The target was an ester cyclase from Actinomycetes, possibly a single domain of the protein.

Target sequence: MTDIDSTTNADLEAFMHRFYTEFWNTGNVAAADDMIAEDLIHEFPPGWPTGREGFKKLVLTWRDAFPDLHEHVEFVMADGNRVLSRFRLTGTHQGNFYGIAPTGRSIDIHGVDVARLEDGKIVEYFYHEDTFGLFRQLGAFPEDYGSVAGTAVTSDEQSVTPR

Starting minibinder sequence: MKELIRAMKRAERRLESDGDLDPNDRRALSDILKKFEKAAERLDNSDDGEDYEEAKLQANKYFEKFLMFVSLILEKKEKRS

Predicted structure:
């Protein structure tokens, strides 16, 4: 009988490295069908596609905005059927990102994610990344998604002292 | 945080005035914004590193949810054209 615990950890860590190289860093959404459960547990806002399809949309949203998006995995650590990954996320803002016109600026932020795997697929996925840092690096606020907000915005002109 | 909250509220007001928010969308967007504001207030009031990091995590979470939700609304608007 093989050493299930040792083999399982190494297999899960290798799986997560493949997940980043074959899916996140390429945008190959077809790879998601082999790696992510259809009913993936992840908290998306109302109206966002659920499950695996929601994650496909998320990756495409990011890669459309940052065609050179790259998740640099610093380490992956499995414990049971859960895998922790620490990463840096880099890219150049060359496309529309949540309504923000391309700025041409680079991003470099840190993050951590935790995946739970069953039957060779990710069934639950959570992450934390420095979204505030990203927004600050882009130097943009989502005021009016492609136009000046002055016609819709009234009195709140407080921004002459940015932090 | 104040500047970011104001920008988010301006975006909300713009979507509302353009008729892009049905009652369910308005409720969802308001809820997301309220949760972000709560996390931002907690962040301002934190006096230890663990509470600060949790508040920061929650604020990042709801800011991203705001961006994602608004992008869905804009997608619906574009499809009508």
């Amino acid at each position: 009988m093989t050493d299930i615990d040792s083999t399982t950890n190494a297999d899960l860590e290798a799986f997560m490295h493949r997940f980043y190289t074959e899916f996140w860093n390429t945008g190959n959404v077809a790879a998601a069908d082999d790696m992510i459960a259809e009913d993936l547990i992840h908290e998306f806002p109302p109206g966002w596609p659920t499950g695996r399809e929601g994650f496909k949309k998320l990756v495409l949203t990011w890669r459309d905005a940052f065609p050179d998006l790259h998740e640099h995995v610093e380490f992956v650590m499995a414990d049971g059927n859960r895998v922790l990954s620490r990463f840096r996320l880099t890219g150049t803002h060359q496309g529309n990102f949540y309504g923000i016109a391309p700025t041409g600026r680079s991003i470099d932020i840190h993050g951590v994610d935790v995946a739970r795997l069953e039957d060779g697929k990710i069934v639950e996925y959570f992450y934390h990344e420095d979204t505030f840092g990203l927004f600050r690096q882009l130097g943009a606020f989502p005021e009016d998604y492609g136009s000046v907000a002055g016609t819709a915005v009234t009195s709140d002109e407080q921004s002459v002292t940015p932090r | 945080m104040k500047e970011l909250i104001r920008a988010m509220k301006r975006a909300e007001r713009r979507l509302e005035s353009d008729g892009d928010l049905d009652p369910n969308d308005r409720r969802a967007l308001s809820d997301i914004l309220k949760k972000f504001e709560k996390a931002a207030e907690r962040l301002d009031n934190s006096d230890d590193g663990e509470d600060y990091e949790e508040a920061k995590l929650q604020a990042n979470k709801y800011f991203e949810k705001f961006l994602m939700f608004v992008s869905l609304i804009l997608e619906k608007k574009e499809k009508r054209s």

All structures and binding outcomes below were predicted by computation, and none was measured.

## Candidate 1: R10Y and L67V

Engineered into the starting binder, the first reference, R10Y and L67V preserved predicted binding. On helix 1, Tyr10 exchanged arginine's salt bridge to target Glu143 for packing against Gly146. On helix 3, Val67 kept target Tyr98 and added Phe135 and Tyr145 as the pose shifted. Gains and losses may have cancelled, and neither substitution was retained.

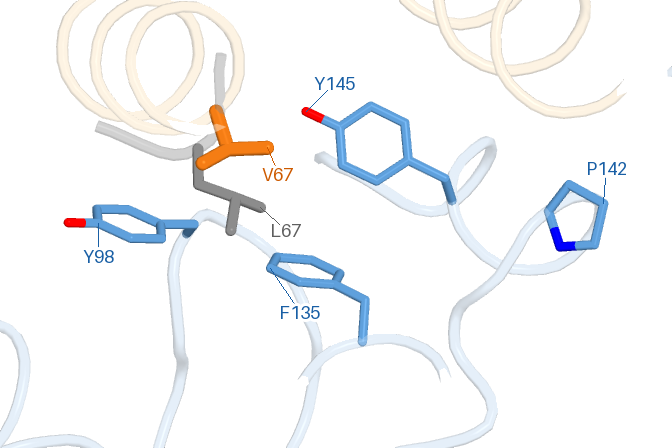
L67V beside target Tyr98, Phe135, Pro142 and Tyr145, with the old side chain gray, the new one orange and target residues blue. Each close-up shows one of several predicted models, with close polar atoms joined by dashes; the text follows the consensus of the predictions, so the two can differ.

## Candidate 2: A28N and K56Y

For the A28N/K56Y variant, predicted binding improved. Asn28, on helix 2, lay against target Pro46 as alanine had. On helix 3, Lys56 had only grazed target Asp130, whereas Tyr56 hydrogen-bonded to it and packed on Phe132. The tyrosine was the likelier contributor, although it was not tested alone. This candidate became the reference.

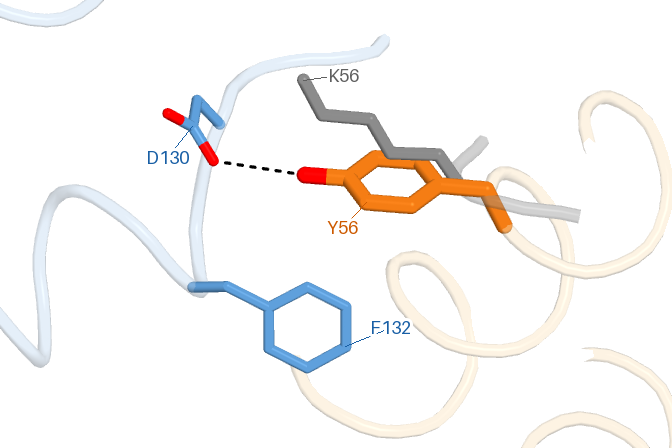
K56Y with target Asp130 and Phe132.

## Candidate 3: N60Q

The N60Q variant was predicted to bind more strongly than the reference. Gln60, on helix 3, kept asparagine's hydrogen bonds to the backbone of target Thr131 and Phe132 but not Glu129, and binder Tyr56 lost its bond to Asp130. The longer amide may have let the binder settle better, since its Met8 and Phe63 now reached target Pro142. N60Q was carried forward.

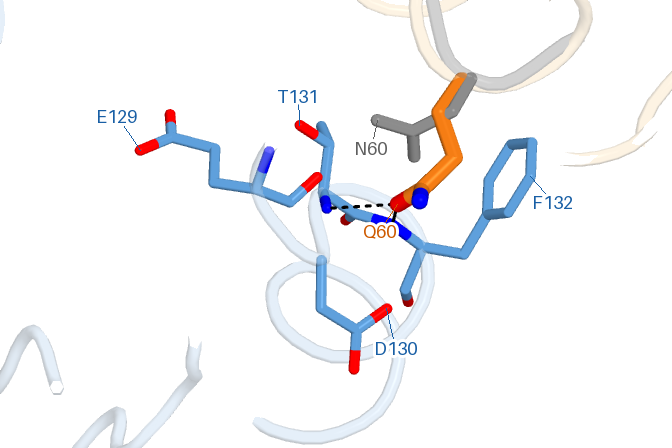
N60Q with target Glu129, Asp130, Thr131 and Phe132.

## Candidate 4: L15A and L74Q

Together, L15A and L74Q pushed predicted binding downward. The two leucines, on helices 1 and 3, had packed on target Tyr145, with Leu15 also making a backbone hydrogen bond. Neither replacement held a stable contact. The pose moved, and helix 1 lost its contacts with target Pro142 and Glu143, suggesting that nonpolar cover of Tyr145 had steadied it. Both were discarded.

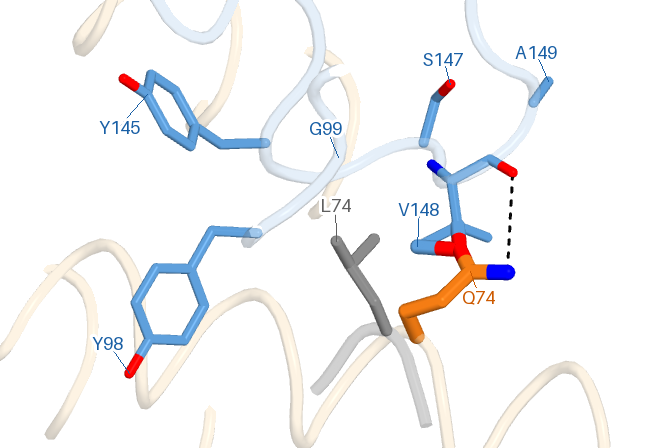
L74Q with target Tyr98, Gly99, Tyr145 and Ser147 to Ala149.

## Candidate 5: K65F

The predicted binding outlook for K65F was positive. Lys65, on helix 3, had packed on target Glu43 and hydrogen-bonded to its backbone. Phe65 gave up that bond but spread across Glu43, Phe44 and Pro45, so this loop appeared to reward a broad nonpolar face. The candidate became the reference.

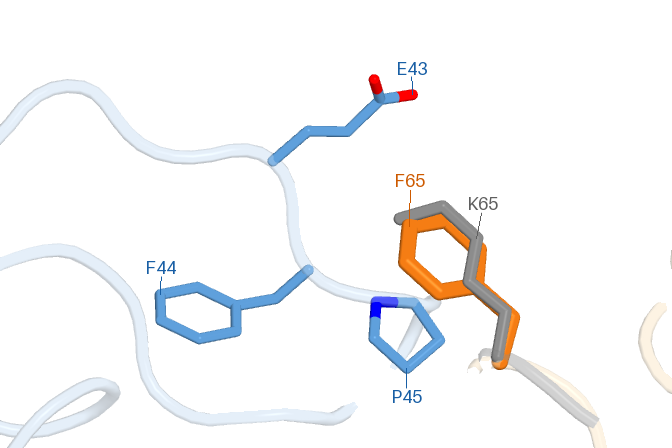
K65F with target Glu43, Phe44 and Pro45.

## Candidate 6: L4K and M8Q

In predicted binding, the L4K/M8Q variant was severely impaired. Leu4 and Met8, on helix 1, had both rested on target Pro142. Lys4 kept only leucine's contact with target Phe132, Gln8 had no persistent partner, and the pose changed. Polar side chains probably suited this hydrophobic patch poorly, and the pair was rejected.

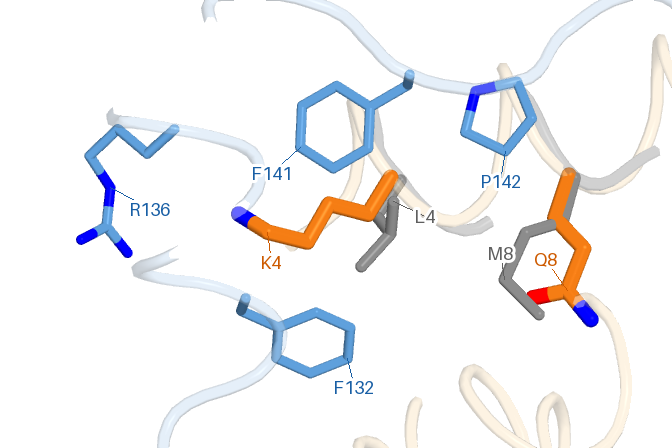
L4K and M8Q with target Phe132, Arg136, Phe141 and Pro142.

## Candidate 7: Q60D

Introduced into the reference, Q60D loosened predicted binding. Asp60 made more hydrogen bonds than glutamine had, to target Thr131 and the Phe132 backbone, but placed a negative charge near target Asp130. Repulsion, and the cost of removing water from a carboxylate, plausibly outweighed those bonds. Gln60 was kept.

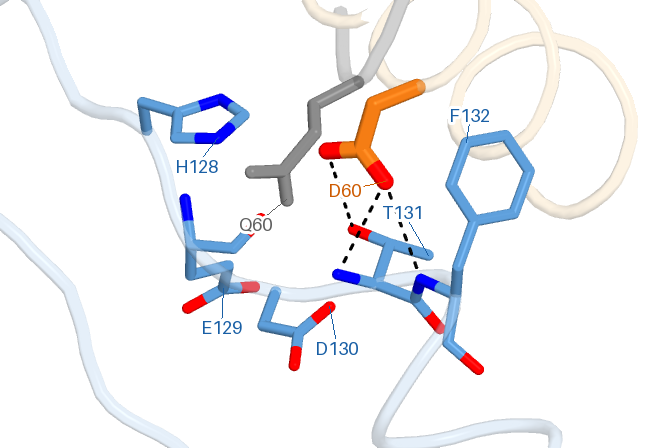
Q60D with target His128 to Phe132, including Asp130.

## Candidate 8: E64F and L67K

With E64F and L67K, predicted binding persisted about unchanged. Glu64, on helix 3, had hydrogen-bonded to target Tyr127 while lying near the like-charged Glu129. In a shifted pose, Phe64 instead met target Trp62, Phe97, Tyr98, Thr131 and Phe135, and Lys67 retained leucine's contacts with Tyr98 and Phe135. The added packing may have been offset by the lost bond or the lysine's charge. The reference stood.

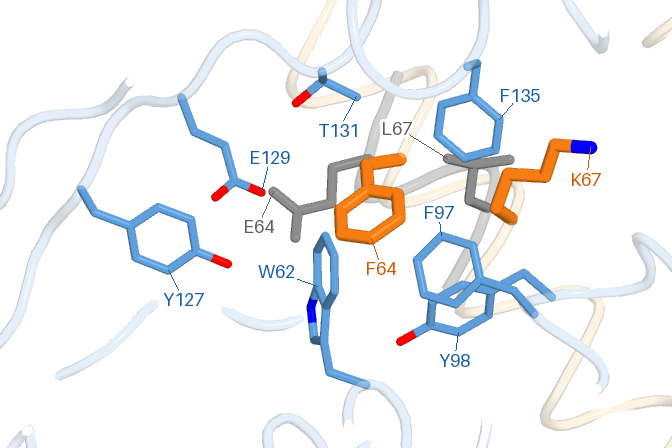
E64F and L67K with target Trp62, Phe97, Tyr98, Tyr127, Glu129, Thr131 and Phe135.

## Candidate 9: L15E and L72F

The L15E/L72F variant was expected to bind less strongly than the reference. Glu15 lost leucine's hold on target Tyr145. On helix 3, Leu72 had covered target Gly47 and Trp48, but the bulkier Phe72 reached only Gly47. Either loss could have been responsible, and neither substitution was kept.

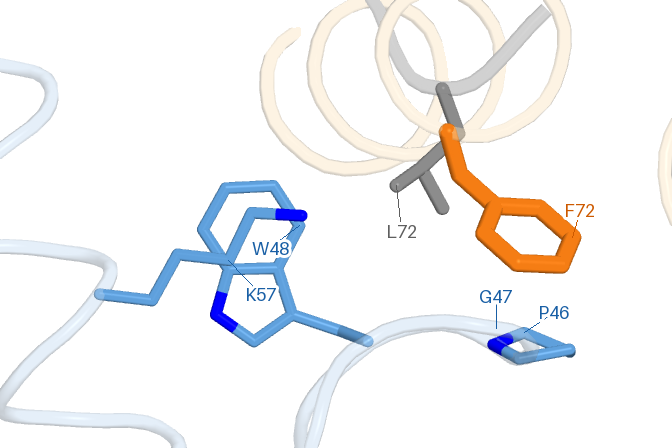
L72F with target Pro46, Gly47, Trp48 and Lys57.

## Candidate 10: R10L

On its own, R10L moved predicted binding downward. Arg10 had packed on target Glu143 and formed a salt bridge with it, while Leu10 found no lasting contact. Tyrosine had been tolerated alongside L67V and had reached target Gly146, so reach may have mattered as well as charge. Arg10 remained.

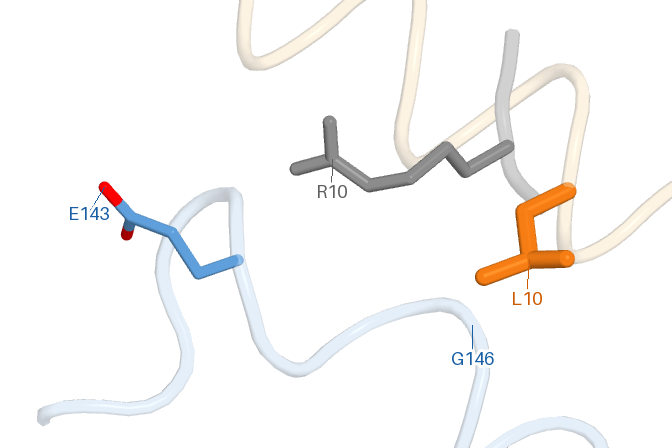
R10L with target Glu143 and Gly146.

## Candidate 11: A7Y and A59V

For A7Y with A59V, the predicted outlook was strongly negative. Ala7, on helix 1, had only brushed target Phe141 to Glu143, whereas Tyr7 packed on Pro142 and Tyr145. Val59, on helix 3, still touched target Phe132, but binder Phe36 no longer did. Crowding by either larger side chain was a possible cause, and both were dropped.

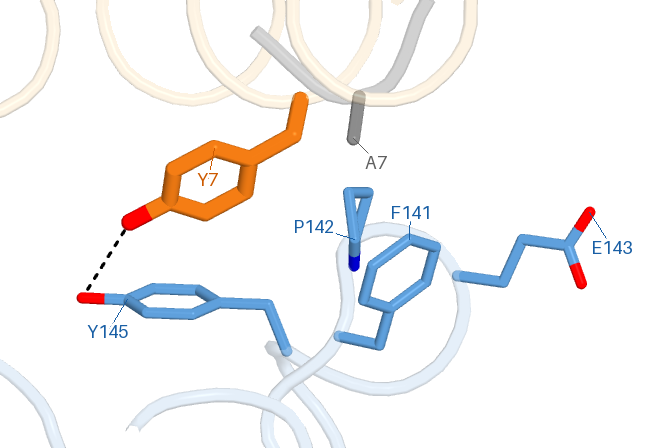
A7Y with target Phe141, Pro142, Glu143 and Tyr145.

## Candidate 12: F66H and L72A

Binding was predicted to be greatly impaired in the F66H/L72A variant. On helix 3, Phe66 had scarcely met target Pro142, and His66 gained packing and a hydrogen bond with Tyr145. Ala72, however, lost target Trp48 and only skimmed Gly47. Both replacements of Leu72 had thus lost Trp48 in weaker designs, though neither was tested alone. The reference was retained.

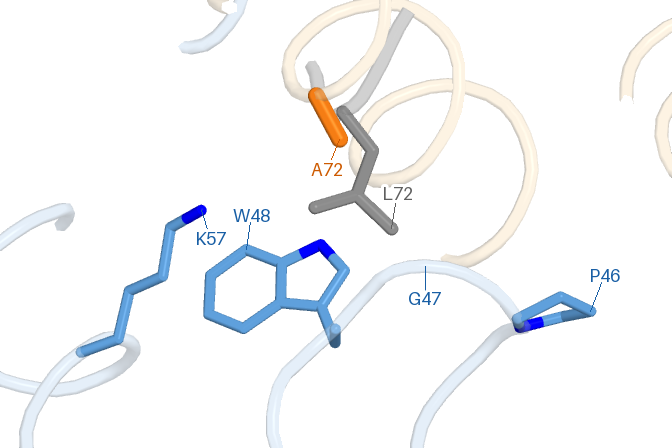
L72A with target Pro46, Gly47, Trp48 and Lys57.

## Candidate 13: F65G

Placed in the reference, F65G sharply loosened predicted binding. Packing across target Glu43, Phe44 and Pro45 shrank to a marginal contact with Pro45. Glycine may also have weakened the helix, but the result agreed with K65F in favoring a ring here. Phe65 stayed.

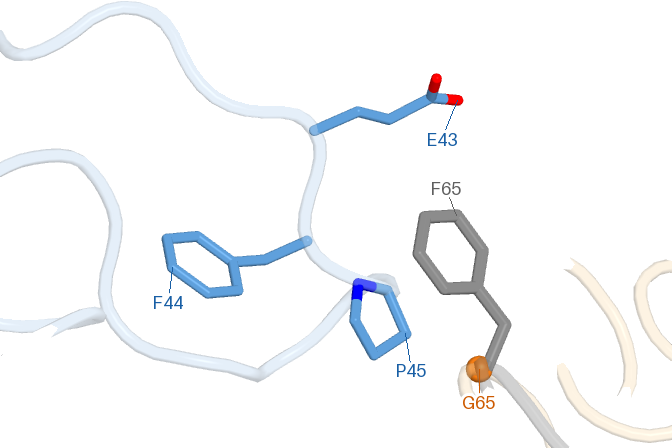
F65G with target Glu43, Phe44 and Pro45.

## Candidate 14: M8Y and L15Q

For the M8Y/L15Q variant, predicted binding deteriorated. Tyr8 lost methionine's contact with target Pro142, and Gln15 lost leucine's with Tyr145. Every replacement at these two positions had disengaged from the target, suggesting a preference for long aliphatic side chains, although each came with a second substitution. The pair was set aside.

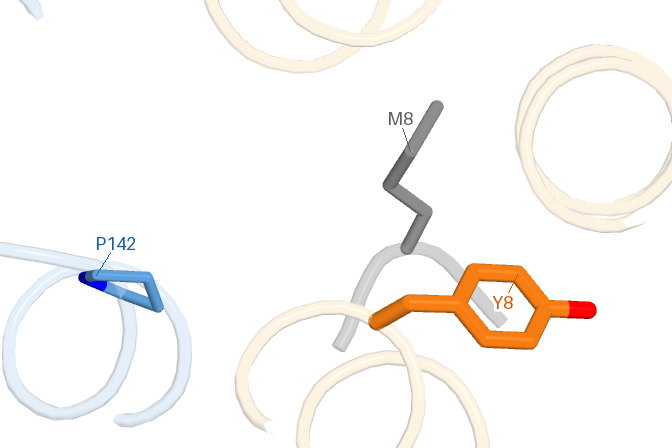
M8Y with target Pro142.

## Candidate 15: F63S and L74I

The F63S/L74I variant was modelled as binding far less strongly than the reference. Phe63, on helix 3, had packed among target Thr131, Phe132, Phe135 and Pro142, while Ser63 only grazed the first two. Ile74 preserved leucine's contact with target Tyr145, making the missing ring the likelier cause. Neither was adopted.

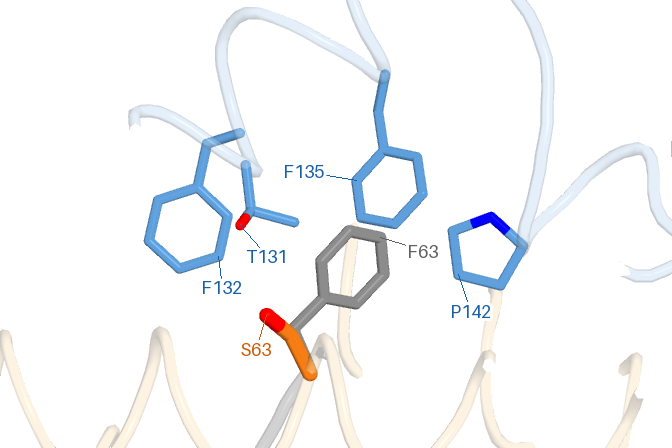
F63S with target Thr131, Phe132, Phe135 and Pro142.

## Candidate 16: L67A and S71G

In combination, L67A and S71G pushed predicted binding upward. Ala67 still packed on target Tyr98 and Phe135. One turn further along helix 3, Gly71 only lightly touched target Tyr98, on which serine had packed, and Gly99. Binder Glu3 newly reached target Pro142 and Glu143, despite the latter's like charge. Smaller residues may have allowed a closer fit, but the contacts did not clearly explain the gain. This candidate became the reference.

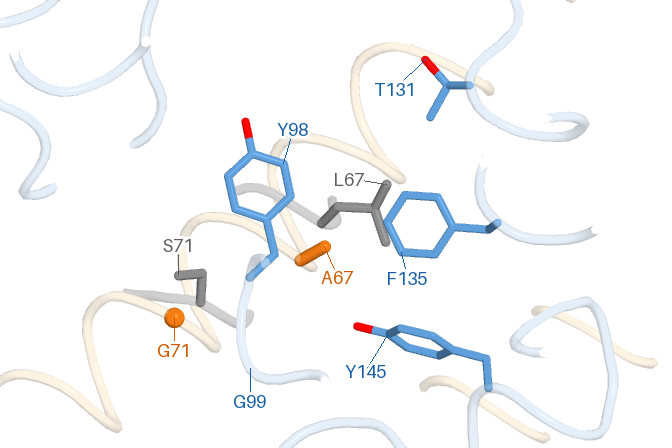
L67A and S71G with target Tyr98, Gly99, Thr131, Phe135 and Tyr145.

## Candidate 17: A7K

The predicted outlook for A7K was negative. Ala7 had by now packed on target Glu143 and Tyr145. Lys7 exchanged Tyr145 for Phe141 and formed no salt bridge with Glu143, while binder Glu3 lost its new contacts. As with tyrosine, the side chain may have been too large, and Ala7 was kept.

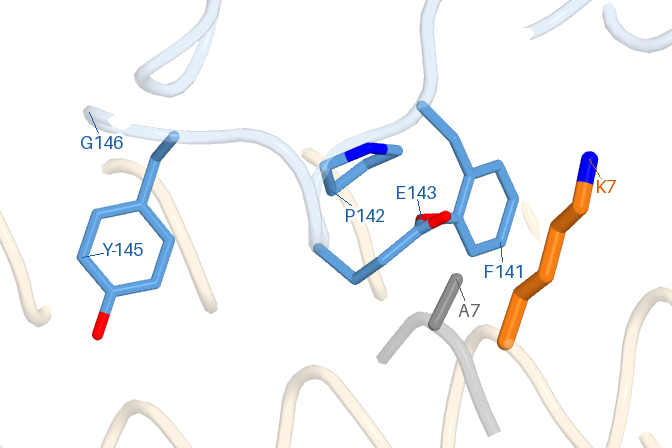
A7K with target Phe141, Pro142, Glu143, Tyr145 and Gly146.

## Final design and target preferences

Candidate 16 was the best overall, carrying A28N, K56Y, N60Q, K65F, L67A and S71G. It was predicted to bind far better than the starting design, with a confidently modelled interface.

Final sequence: MKELIRAMKRAERRLESDGDLDPNDRRNLSDILKKFEKAAERLDNSDDGEDYEEAYLQAQKYFEFFAMFVGLILEKKEKRS

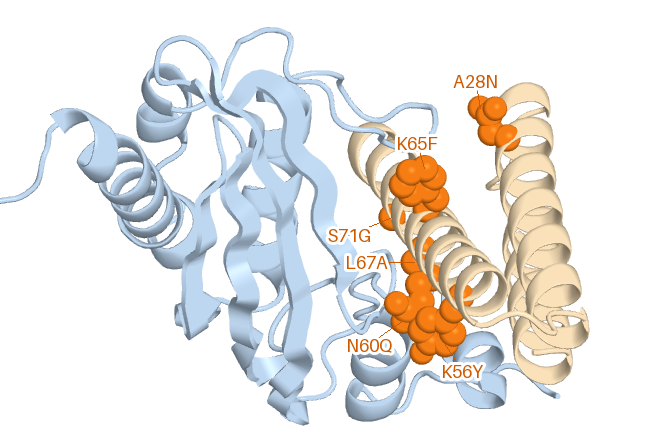
The final complex, with the target pale blue, the binder pale orange and side chains that differ from the start as orange spheres.

The predictions favored a largely hydrophobic interface carried by binder helix 3. Single substitutions supported an aromatic ring at position 65 over target Glu43 to Pro45, a neutral glutamine at 60 against the backbone around target Thr131, and arginine over leucine at 10. Paired substitutions pointed, less certainly, to Phe63 against target Phe132 and Phe135, Tyr56 on Phe132, Leu72 on Trp48, and small residues at 67 and 71 near Tyr98. On helix 1, the predictions favored aliphatic residues at 4, 8 and 15, toward the target's Phe141 to Tyr145 stretch.

They disfavored an acid at binder position 60 near target Asp130, bulk at position 7, polar replacements for the aliphatic residues of helix 1, and removal of the rings at 63 and 65. Extra hydrogen bonds or contacts did not by themselves ensure better predicted binding.